# Fitting a nanobody to an arginine-rich helical surface

How does a binder grip a surface where a run of arginines lies beside an oily patch of phenylalanine and leucine? The patch offers nonpolar packing, while each arginine offers a charged tip, hydrogen-bond donors and a long stem to lean against. This mostly helical site belongs to a protein-tyrosine-phosphatase-like N-terminal domain-containing protein from Amycolatopsis, and the binder is a nanobody. All structures and binding effects here are computed, not measured.

Target sequence: MSTHPSPRERLEIRSVIQRLTVKFATAHSAGHIQDVVDESYRTFDDARIRDFVPLLTERRARRELAKANS

Starting nanobody: QVQLQESGGGLVQPGGSLRLSCAASGSGVSSYDYGWYRQDPGKGRELVALITDYGSFAYAGSVKGRFTISRDNAKNTVYLEMSSLKPEDTAVYYCNADRLLGPSISVQFWGQGTQVTVSS

Folding the sequences together gives this model.
């Protein structure tokens, strides 16, 4: 479908997961980090303009993972 | 409680350069993410560039490679360096301060805008 994320966008999201896995490895399992990133990413499923989706996904996931760090 | 004042707009020829500034004042201004939006005549407002409080940034595809967003926390100022300007970049440019508080909650403040006109 023409509404699917581009291959480049999907690679950028994979990079978000990798960066956050490194940053939060001592506080969260890799699986949980991936789940938080995936949940954050899904909030943008309906966005028409996609250029900012990876950055906004990372911003949401970072705030969620930092909060749970306590 | 954040005030934003844009400056640096003007008239420039195609291929030219401008630097927009957004001076932020008020409580906690270094903890906000900042964005530049533009509003074309006859069109809706478009997010052009965004910079987070931890230094990550992104651009709209139409300006990537030509525009650079940066922030100077010592001066509480956000910049948009614009180069290789085109007539389609003509718009009012707005600074936006944004702070995500929860999954569906954010606080935003807007400046009054600065006009950029790219014309021969």
């Amino acid at each position: 479908m023409s509404t699917h994320p581009s291959p480049r966008e999907r690679l950028e999201i994979r990079s978000v997961i990798q960066r956050l896995t490194v940053k939060f490895a001592t506080a969260h399992s890799a699986g949980h980090i991936q789940d938080v990133v995936d949940e954050s990413y899904r909030t943008f499923d309906d966005a028409r303009i996609r250029d900012f989706v990876p950055l906004l996904t990372e911003r949401r996931a970072r705030r969620e993972l930092a909060k749970a760090n306590s | 409680q954040v005030q934003l004042q844009e400056s640096g707009g003007g008239l420039v020829q195609p291929g030219g350069s401008l630097r927009l500034s957004c001076a932020a004042s008020g409580s906690g201004v270094s903890s906000y993410d900042y964005g530049w939006y533009r509003q074309d005549p006859g069109k809706g407002r478009e997010l052009v560039a965004l910079i987070t409080d931890y230094g990550s940034f992104a651009y709209a595809g139409s300006v990537k490679g030509r525009f650079t967003i940066s922030r100077d926390n010592a001066k509480n100022t956000v910049y948009l360096e614009m180069s290789s300007l085109k007539p389609e970049d003509t718009a009012v440019y707005y600074c936006n301060a944004d702070r995500l508080l929860g999954p569906s909650i954010s606080v935003q403040f807007w400046g009054q805008g600065t006009q950029v006109t790219v014309s021969s």

Residues are numbered sequentially along each chain, without an antibody numbering scheme. Each candidate makes replacements in the template, the best nanobody so far, and is compared with it.

At the start, the binder's Leu47, Leu50, Thr52, Ala58 and Ala60 cover the target's patch of Phe52, Leu55 and Leu56. Binder Asp33 and Asp98 form salt bridges with target Arg59, while Tyr54 in the CDR2 loop and Leu100 in the CDR3 loop rest against the target's arginines.

## Tyr59Val

Tyr59Val is probably indistinguishable from the template in binding. The CDR2 tyrosine only grazes target Asp51 and Phe52, as does valine, so the ring seems to contribute little. Binder Ala58 loses its packing on target Leu55 at no evident cost. The template is unchanged.

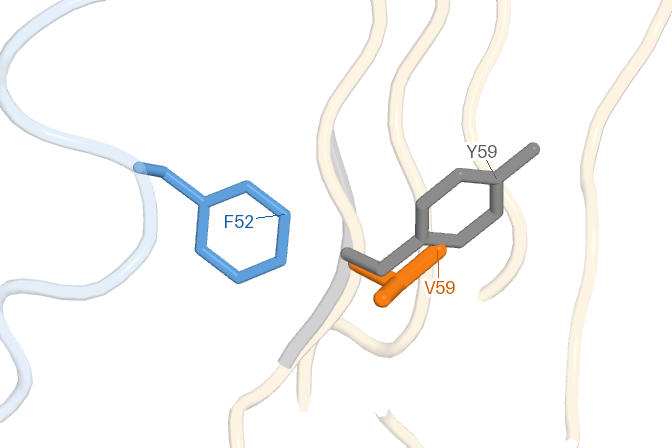
Tyr59Val beside target Phe52, with the old side chain in gray, the new one in orange and target residues in blue. Here and below, any dashes link polar atoms that lie close in one sampled model; only those that persist from model to model count as bonds in the text.

## Tyr54Asp

Incorporating Tyr54Asp is predicted to reduce affinity sharply. Tyrosine packs against target Arg62, whereas the aspartate candidate has no reliable bound pose. An acid might seem a natural partner for arginine, but the broad ring may supply a contact surface that a short carboxylate cannot.

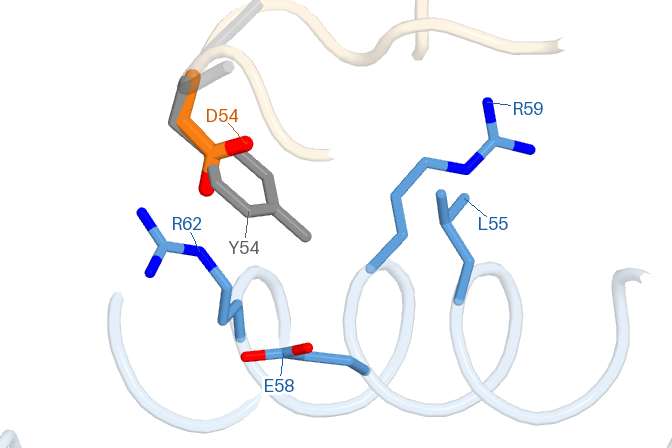
Tyr54Asp overlaid on the template's pose, near target Leu55, Glu58, Arg59 and Arg62.

## Ala58Ile

Against the template, Ala58Ile likely loses on binding by a wide margin. Alanine's methyl group sits against target Phe52 and Leu55, and with isoleucine the complex cannot be modelled convincingly. Although the surroundings are hydrophobic, there may be no room for a larger, branched side chain.

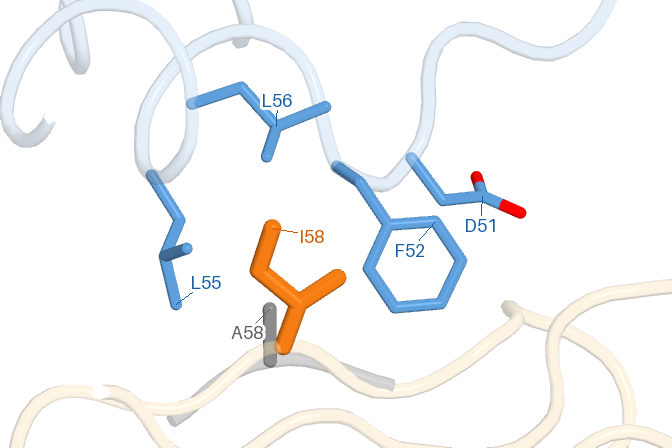
Ala58Ile overlaid on the template's pose, near target Asp51, Phe52, Leu55 and Leu56.

## Tyr54Asp and Ser56Lys

The computed effect of Tyr54Asp with Ser56Lys is strongly unfavorable, and no dependable pose emerges. The original serine only brushes target Leu55 and Glu58. Lysine could in principle pair with that glutamate, but it does not make up for replacing the tyrosine on target Arg62. Its own effect remains unknown.

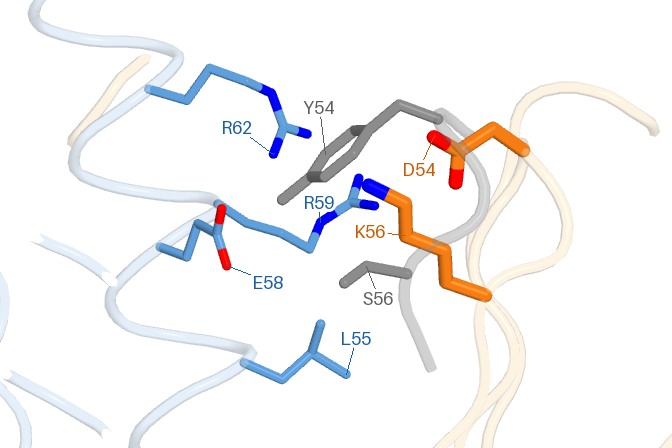
The Tyr54Asp and Ser56Lys candidate, with target Leu55, Glu58, Arg59 and Arg62.

## Tyr54Phe and Phe57Thr

Tyr54Phe with Phe57Thr is probably far looser than the template, with an uncertain binding geometry. Position 54 keeps the ring that meets target Arg62 but loses its hydroxyl. Position 57, which scarcely reaches target Leu55, loses a ring that might support the loop. Either replacement could be responsible.

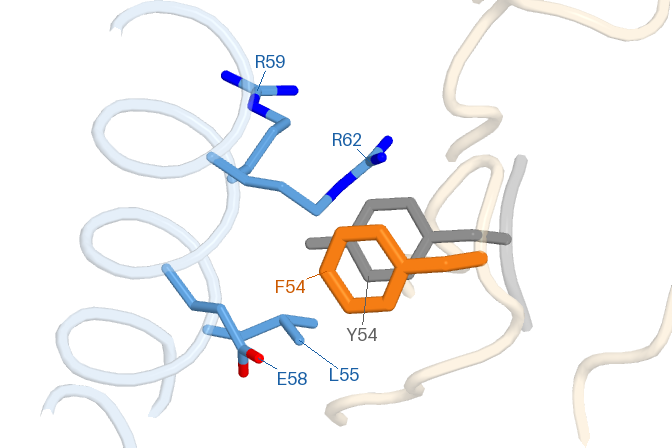
Tyr54Phe near target Leu55, Glu58, Arg59 and Arg62.

## Tyr54Phe and Tyr59Trp

Combining Tyr54Phe with Tyr59Trp is expected to cut affinity steeply. Again the pose is unresolved. The shared phenylalanine casts suspicion on losing the hydroxyl near target Arg62, but it is never tested alone, and a bulky tryptophan near target Asp51 and Phe52 could bring its own problems.

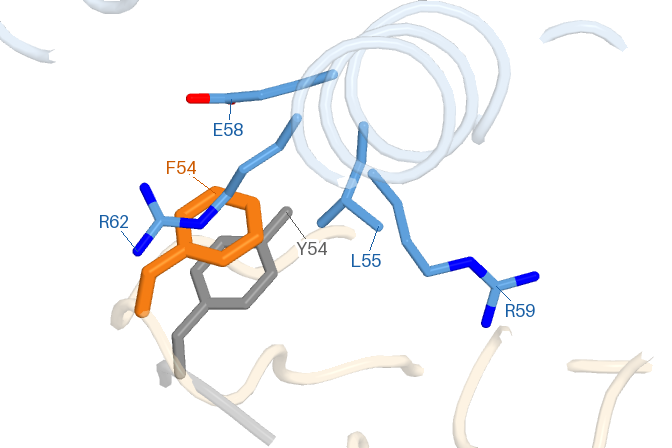
Tyr54Phe, from the candidate that also carries Tyr59Trp, near target Leu55, Glu58, Arg59 and Arg62.

## Tyr54Gly and Leu100Phe

Tyr54Gly with Leu100Phe likely falls far behind the template on binding and yields no trustworthy pose. Glycine removes the side chain that lies on target Arg62, while phenylalanine reshapes the one nestled among target Arg59, Arg60 and Arg63. The two effects cannot be separated.

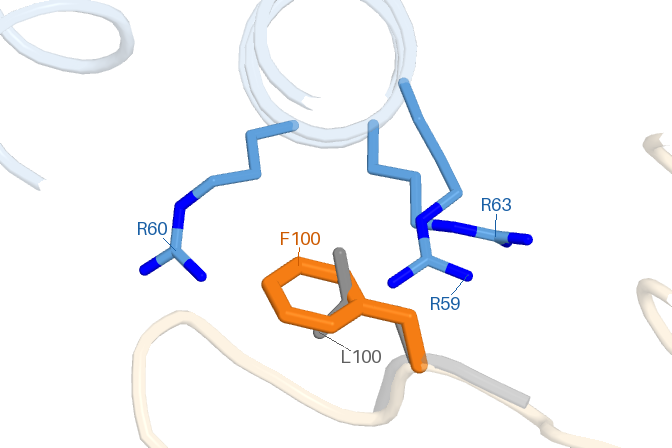
Leu100Phe overlaid on the template's pose, near target Arg59, Arg60 and Arg63.

## Ser104Pro

The predicted effect of Ser104Pro on binding is strongly unfavorable. This CDR3 serine has no persistent contact with the target, so lost contacts do not explain why the proline candidate lacks a credible pose. Proline restricts the backbone and removes an amide hydrogen, which may distort the loop.

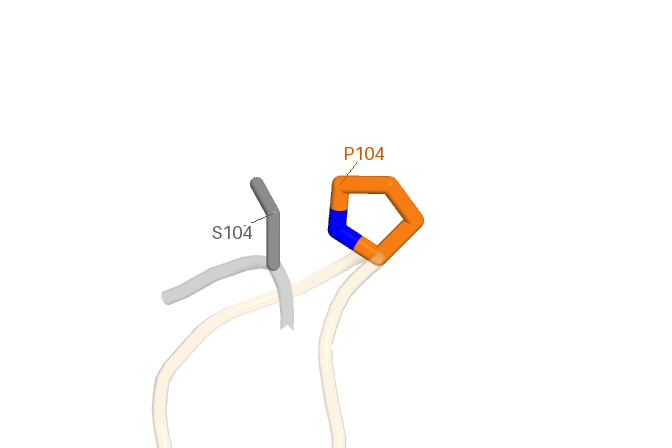
Ser104Pro, with no target residue close enough to be drawn.

## Asp98Glu

Asp98Glu is probably tighter than the template. Both acids form a salt bridge with target Arg59, so the kind of contact stays the same. Glutamate's extra methylene may let the carboxylate reach the arginine with better geometry. This candidate becomes the template, and Glu98 is carried forward.

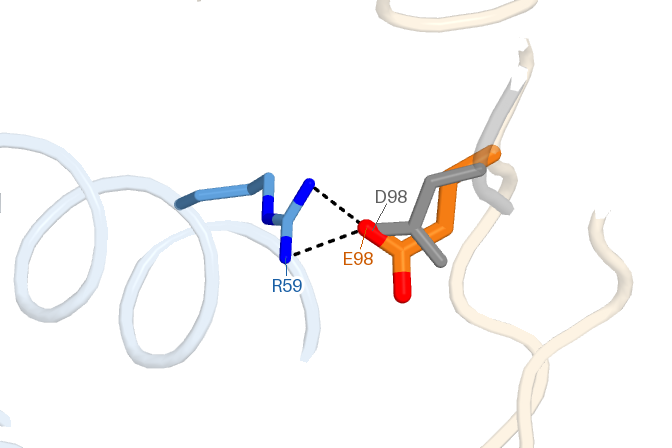
Asp98Glu beside target Arg59.

## Gly102Tyr

Incorporating Gly102Tyr is predicted to leave affinity about the same. Glycine skims target Arg63, and tyrosine merely adds a glancing approach to target Lys67. Neighboring binder Pro103 gains packing on target Arg60 without a clear benefit. The ring apparently finds little to hold, and Gly102 stays in the template.

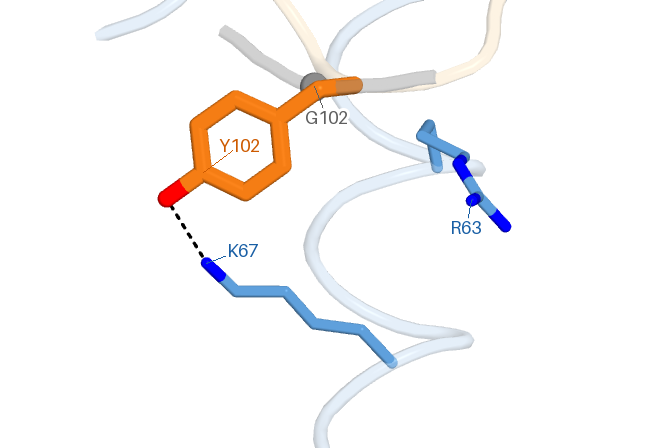
Gly102Tyr near target Arg63 and Lys67.

## Leu101Trp

Against the template, Leu101Trp likely loses heavily on binding. Leu101 hydrogen-bonds to target Arg63 through its backbone, whereas tryptophan keeps no lasting target contact. A backbone bond can still depend on the side chain: here the large indole may shift the loop out of position.

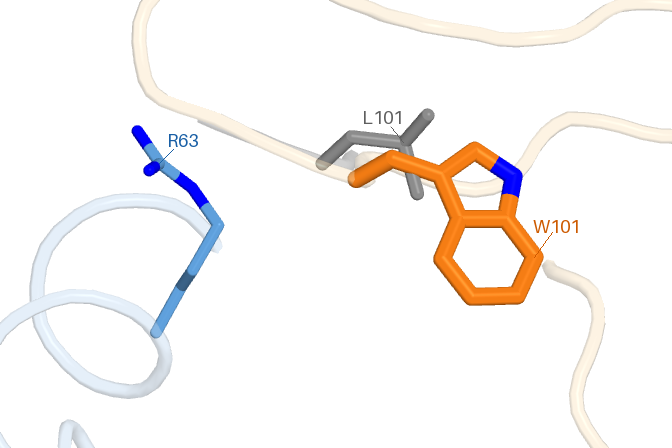
Leu101Trp near target Arg63.

## Tyr54His

The modelled effect of Tyr54His is a large loss of affinity, with no well-defined complex. Histidine is aromatic and polar, yet smaller than tyrosine. As with aspartate, the result suggests that packing on target Arg62 depends on tyrosine's particular size and chemistry.

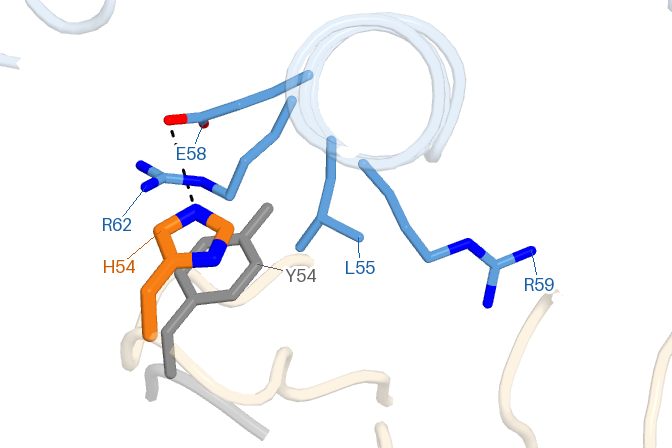
Tyr54His near target Leu55, Glu58, Arg59 and Arg62.

## Leu100Arg

Leu100Arg probably binds far more weakly than the template. In the current template, leucine packs on target Arg63 and hydrogen-bonds to it through the backbone. The arginine candidate finds no convincing pose, plausibly because it gives up a compact nonpolar fit and brings positive charge to an already positive surface.

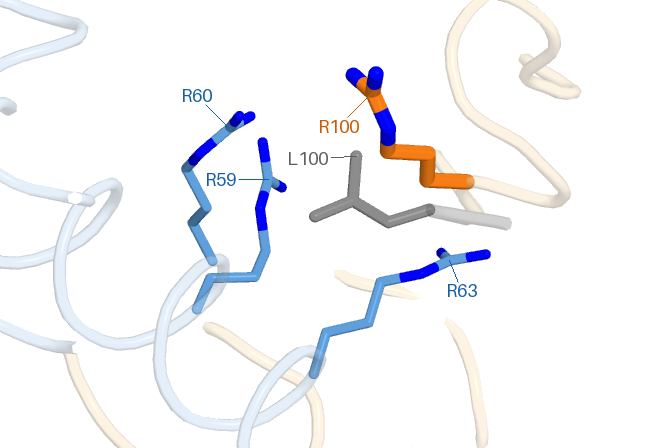
Leu100Arg near target Arg59, Arg60 and Arg63.

## Tyr54Glu and Leu100Asp

Introducing Tyr54Glu with Leu100Asp is expected to reduce affinity greatly, and the pose is again uncertain. Acids replace the side chains that pack on target Arg62 and Arg63. Neither can be blamed individually, but complementary charge appears to be a poor substitute for the original shapes.

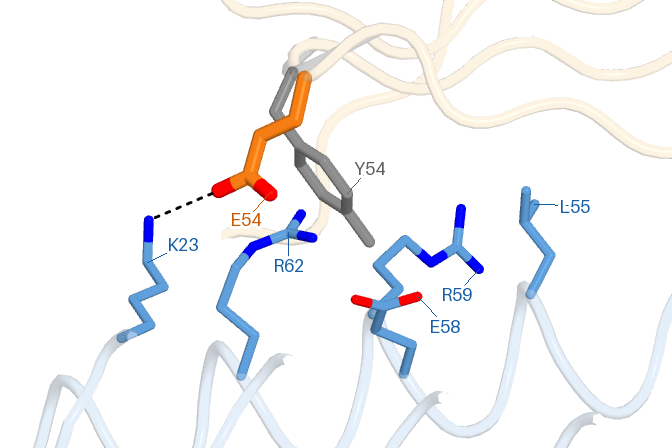
Tyr54Glu near target Leu55, Glu58, Arg59 and Arg62.

## Gly102Thr and Ser104Tyr

Against the template, Gly102Thr with Ser104Tyr likely wins on binding. Threonine, like glycine, makes only slight contact with target Arg63. Tyr104 packs on target Arg60, where serine had no stable contact, and binder Pro103 gains packing on target Arg63 and Glu64.

An aromatic ring suits arginine's flat guanidinium group and stem, while threonine may stiffen the loop. Neither is tested alone, so the credit belongs to the pair. Both join Glu98 in the new template.

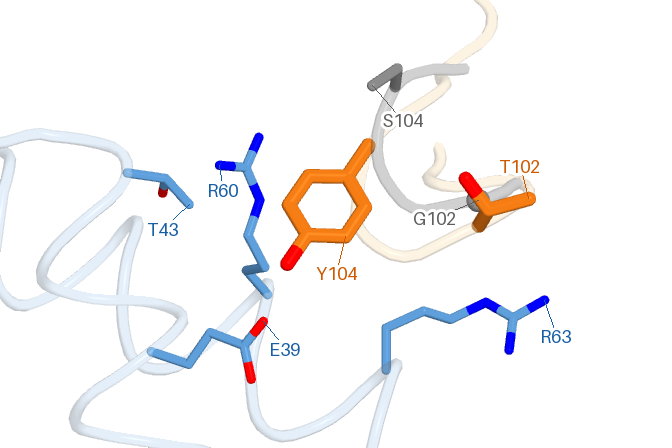
Gly102Thr and Ser104Tyr, with target Glu39, Thr43, Arg60 and Arg63.

## Tyr59Phe

The computed effect of Tyr59Phe on binding is essentially null. Both rings lie at the fringe of target Asp51 and Phe52. As with valine, this points to a position that contributes little directly, and the template keeps its tyrosine.

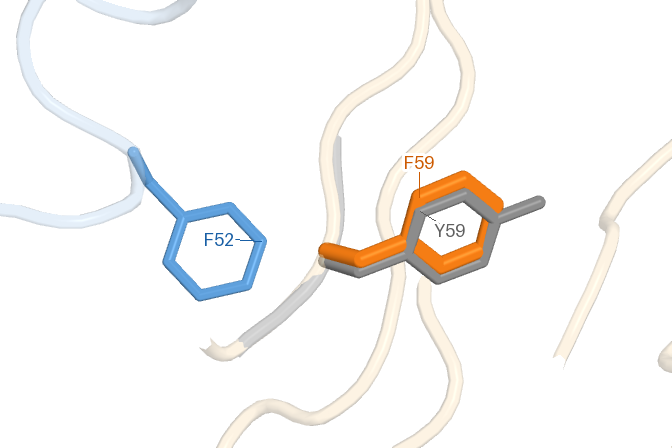
Tyr59Phe beside target Phe52.

## Ala58Val

Ala58Val is probably much looser than the template. Alanine's fit against target Phe52 and Leu55 gives way to an unreliable pose. Valine is smaller than isoleucine but also branches near the backbone, so both results fit a space too tight for such side chains. Alanine stays.

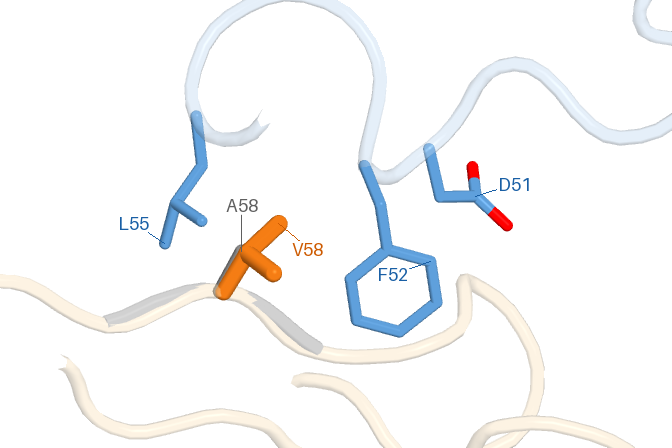
Ala58Val overlaid on the template's pose, near target Asp51, Phe52 and Leu55.

## The resulting nanobody

The best design carries Asp98Glu, Gly102Thr and Ser104Tyr, all in CDR3. It is predicted to bind far better than the starting nanobody, and its interface is modelled with confidence.

Final sequence: QVQLQESGGGLVQPGGSLRLSCAASGSGVSSYDYGWYRQDPGKGRELVALITDYGSFAYAGSVKGRFTISRDNAKNTVYLEMSSLKPEDTAVYYCNAERLLTPYISVQFWGQGTQVTVSS

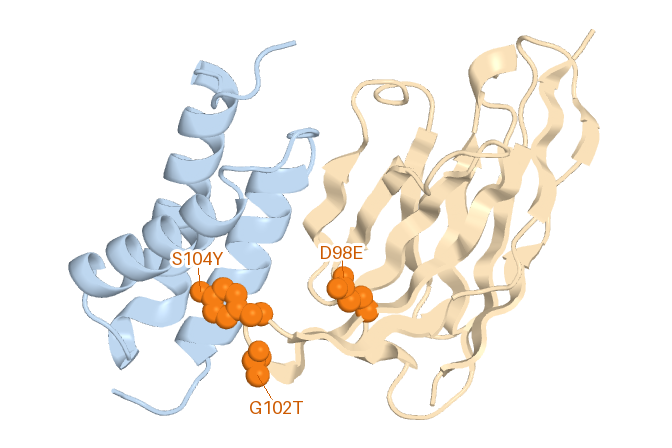
The whole final complex, with the target in pale blue, the binder in pale orange and side chains that differ from the start as orange spheres.

## What this target wants from a binder

Over the target's Phe52 and Leu55, the predictions favor a close, largely nonpolar surface made from binder Leu47, Leu50, Thr52, Ala58 and Ala60, with position 58 kept small. Nearby, the backbone of binder Gly61 hydrogen-bonds to target Asp51.

The arginines call for different partners. Target Arg59 takes acids, binder Asp33 and preferably glutamate at 98. Target Arg62 is best served by tyrosine at 54. Around target Arg60 and Arg63, the favored CDR3 combines packing from Leu100, Pro103 and Tyr104 with backbone hydrogen bonds from Leu101 and Pro103. Tyr104 is supported only together with Thr102.

The predictions argue against replacing binder Tyr54, branching at 58, arginine at 100, tryptophan at 101 and proline at 104. They also discourage trading packing side chains for acids simply because the target is positive. Valine or phenylalanine at 59 and tyrosine at 102 are tolerated but bring no clear predicted gain.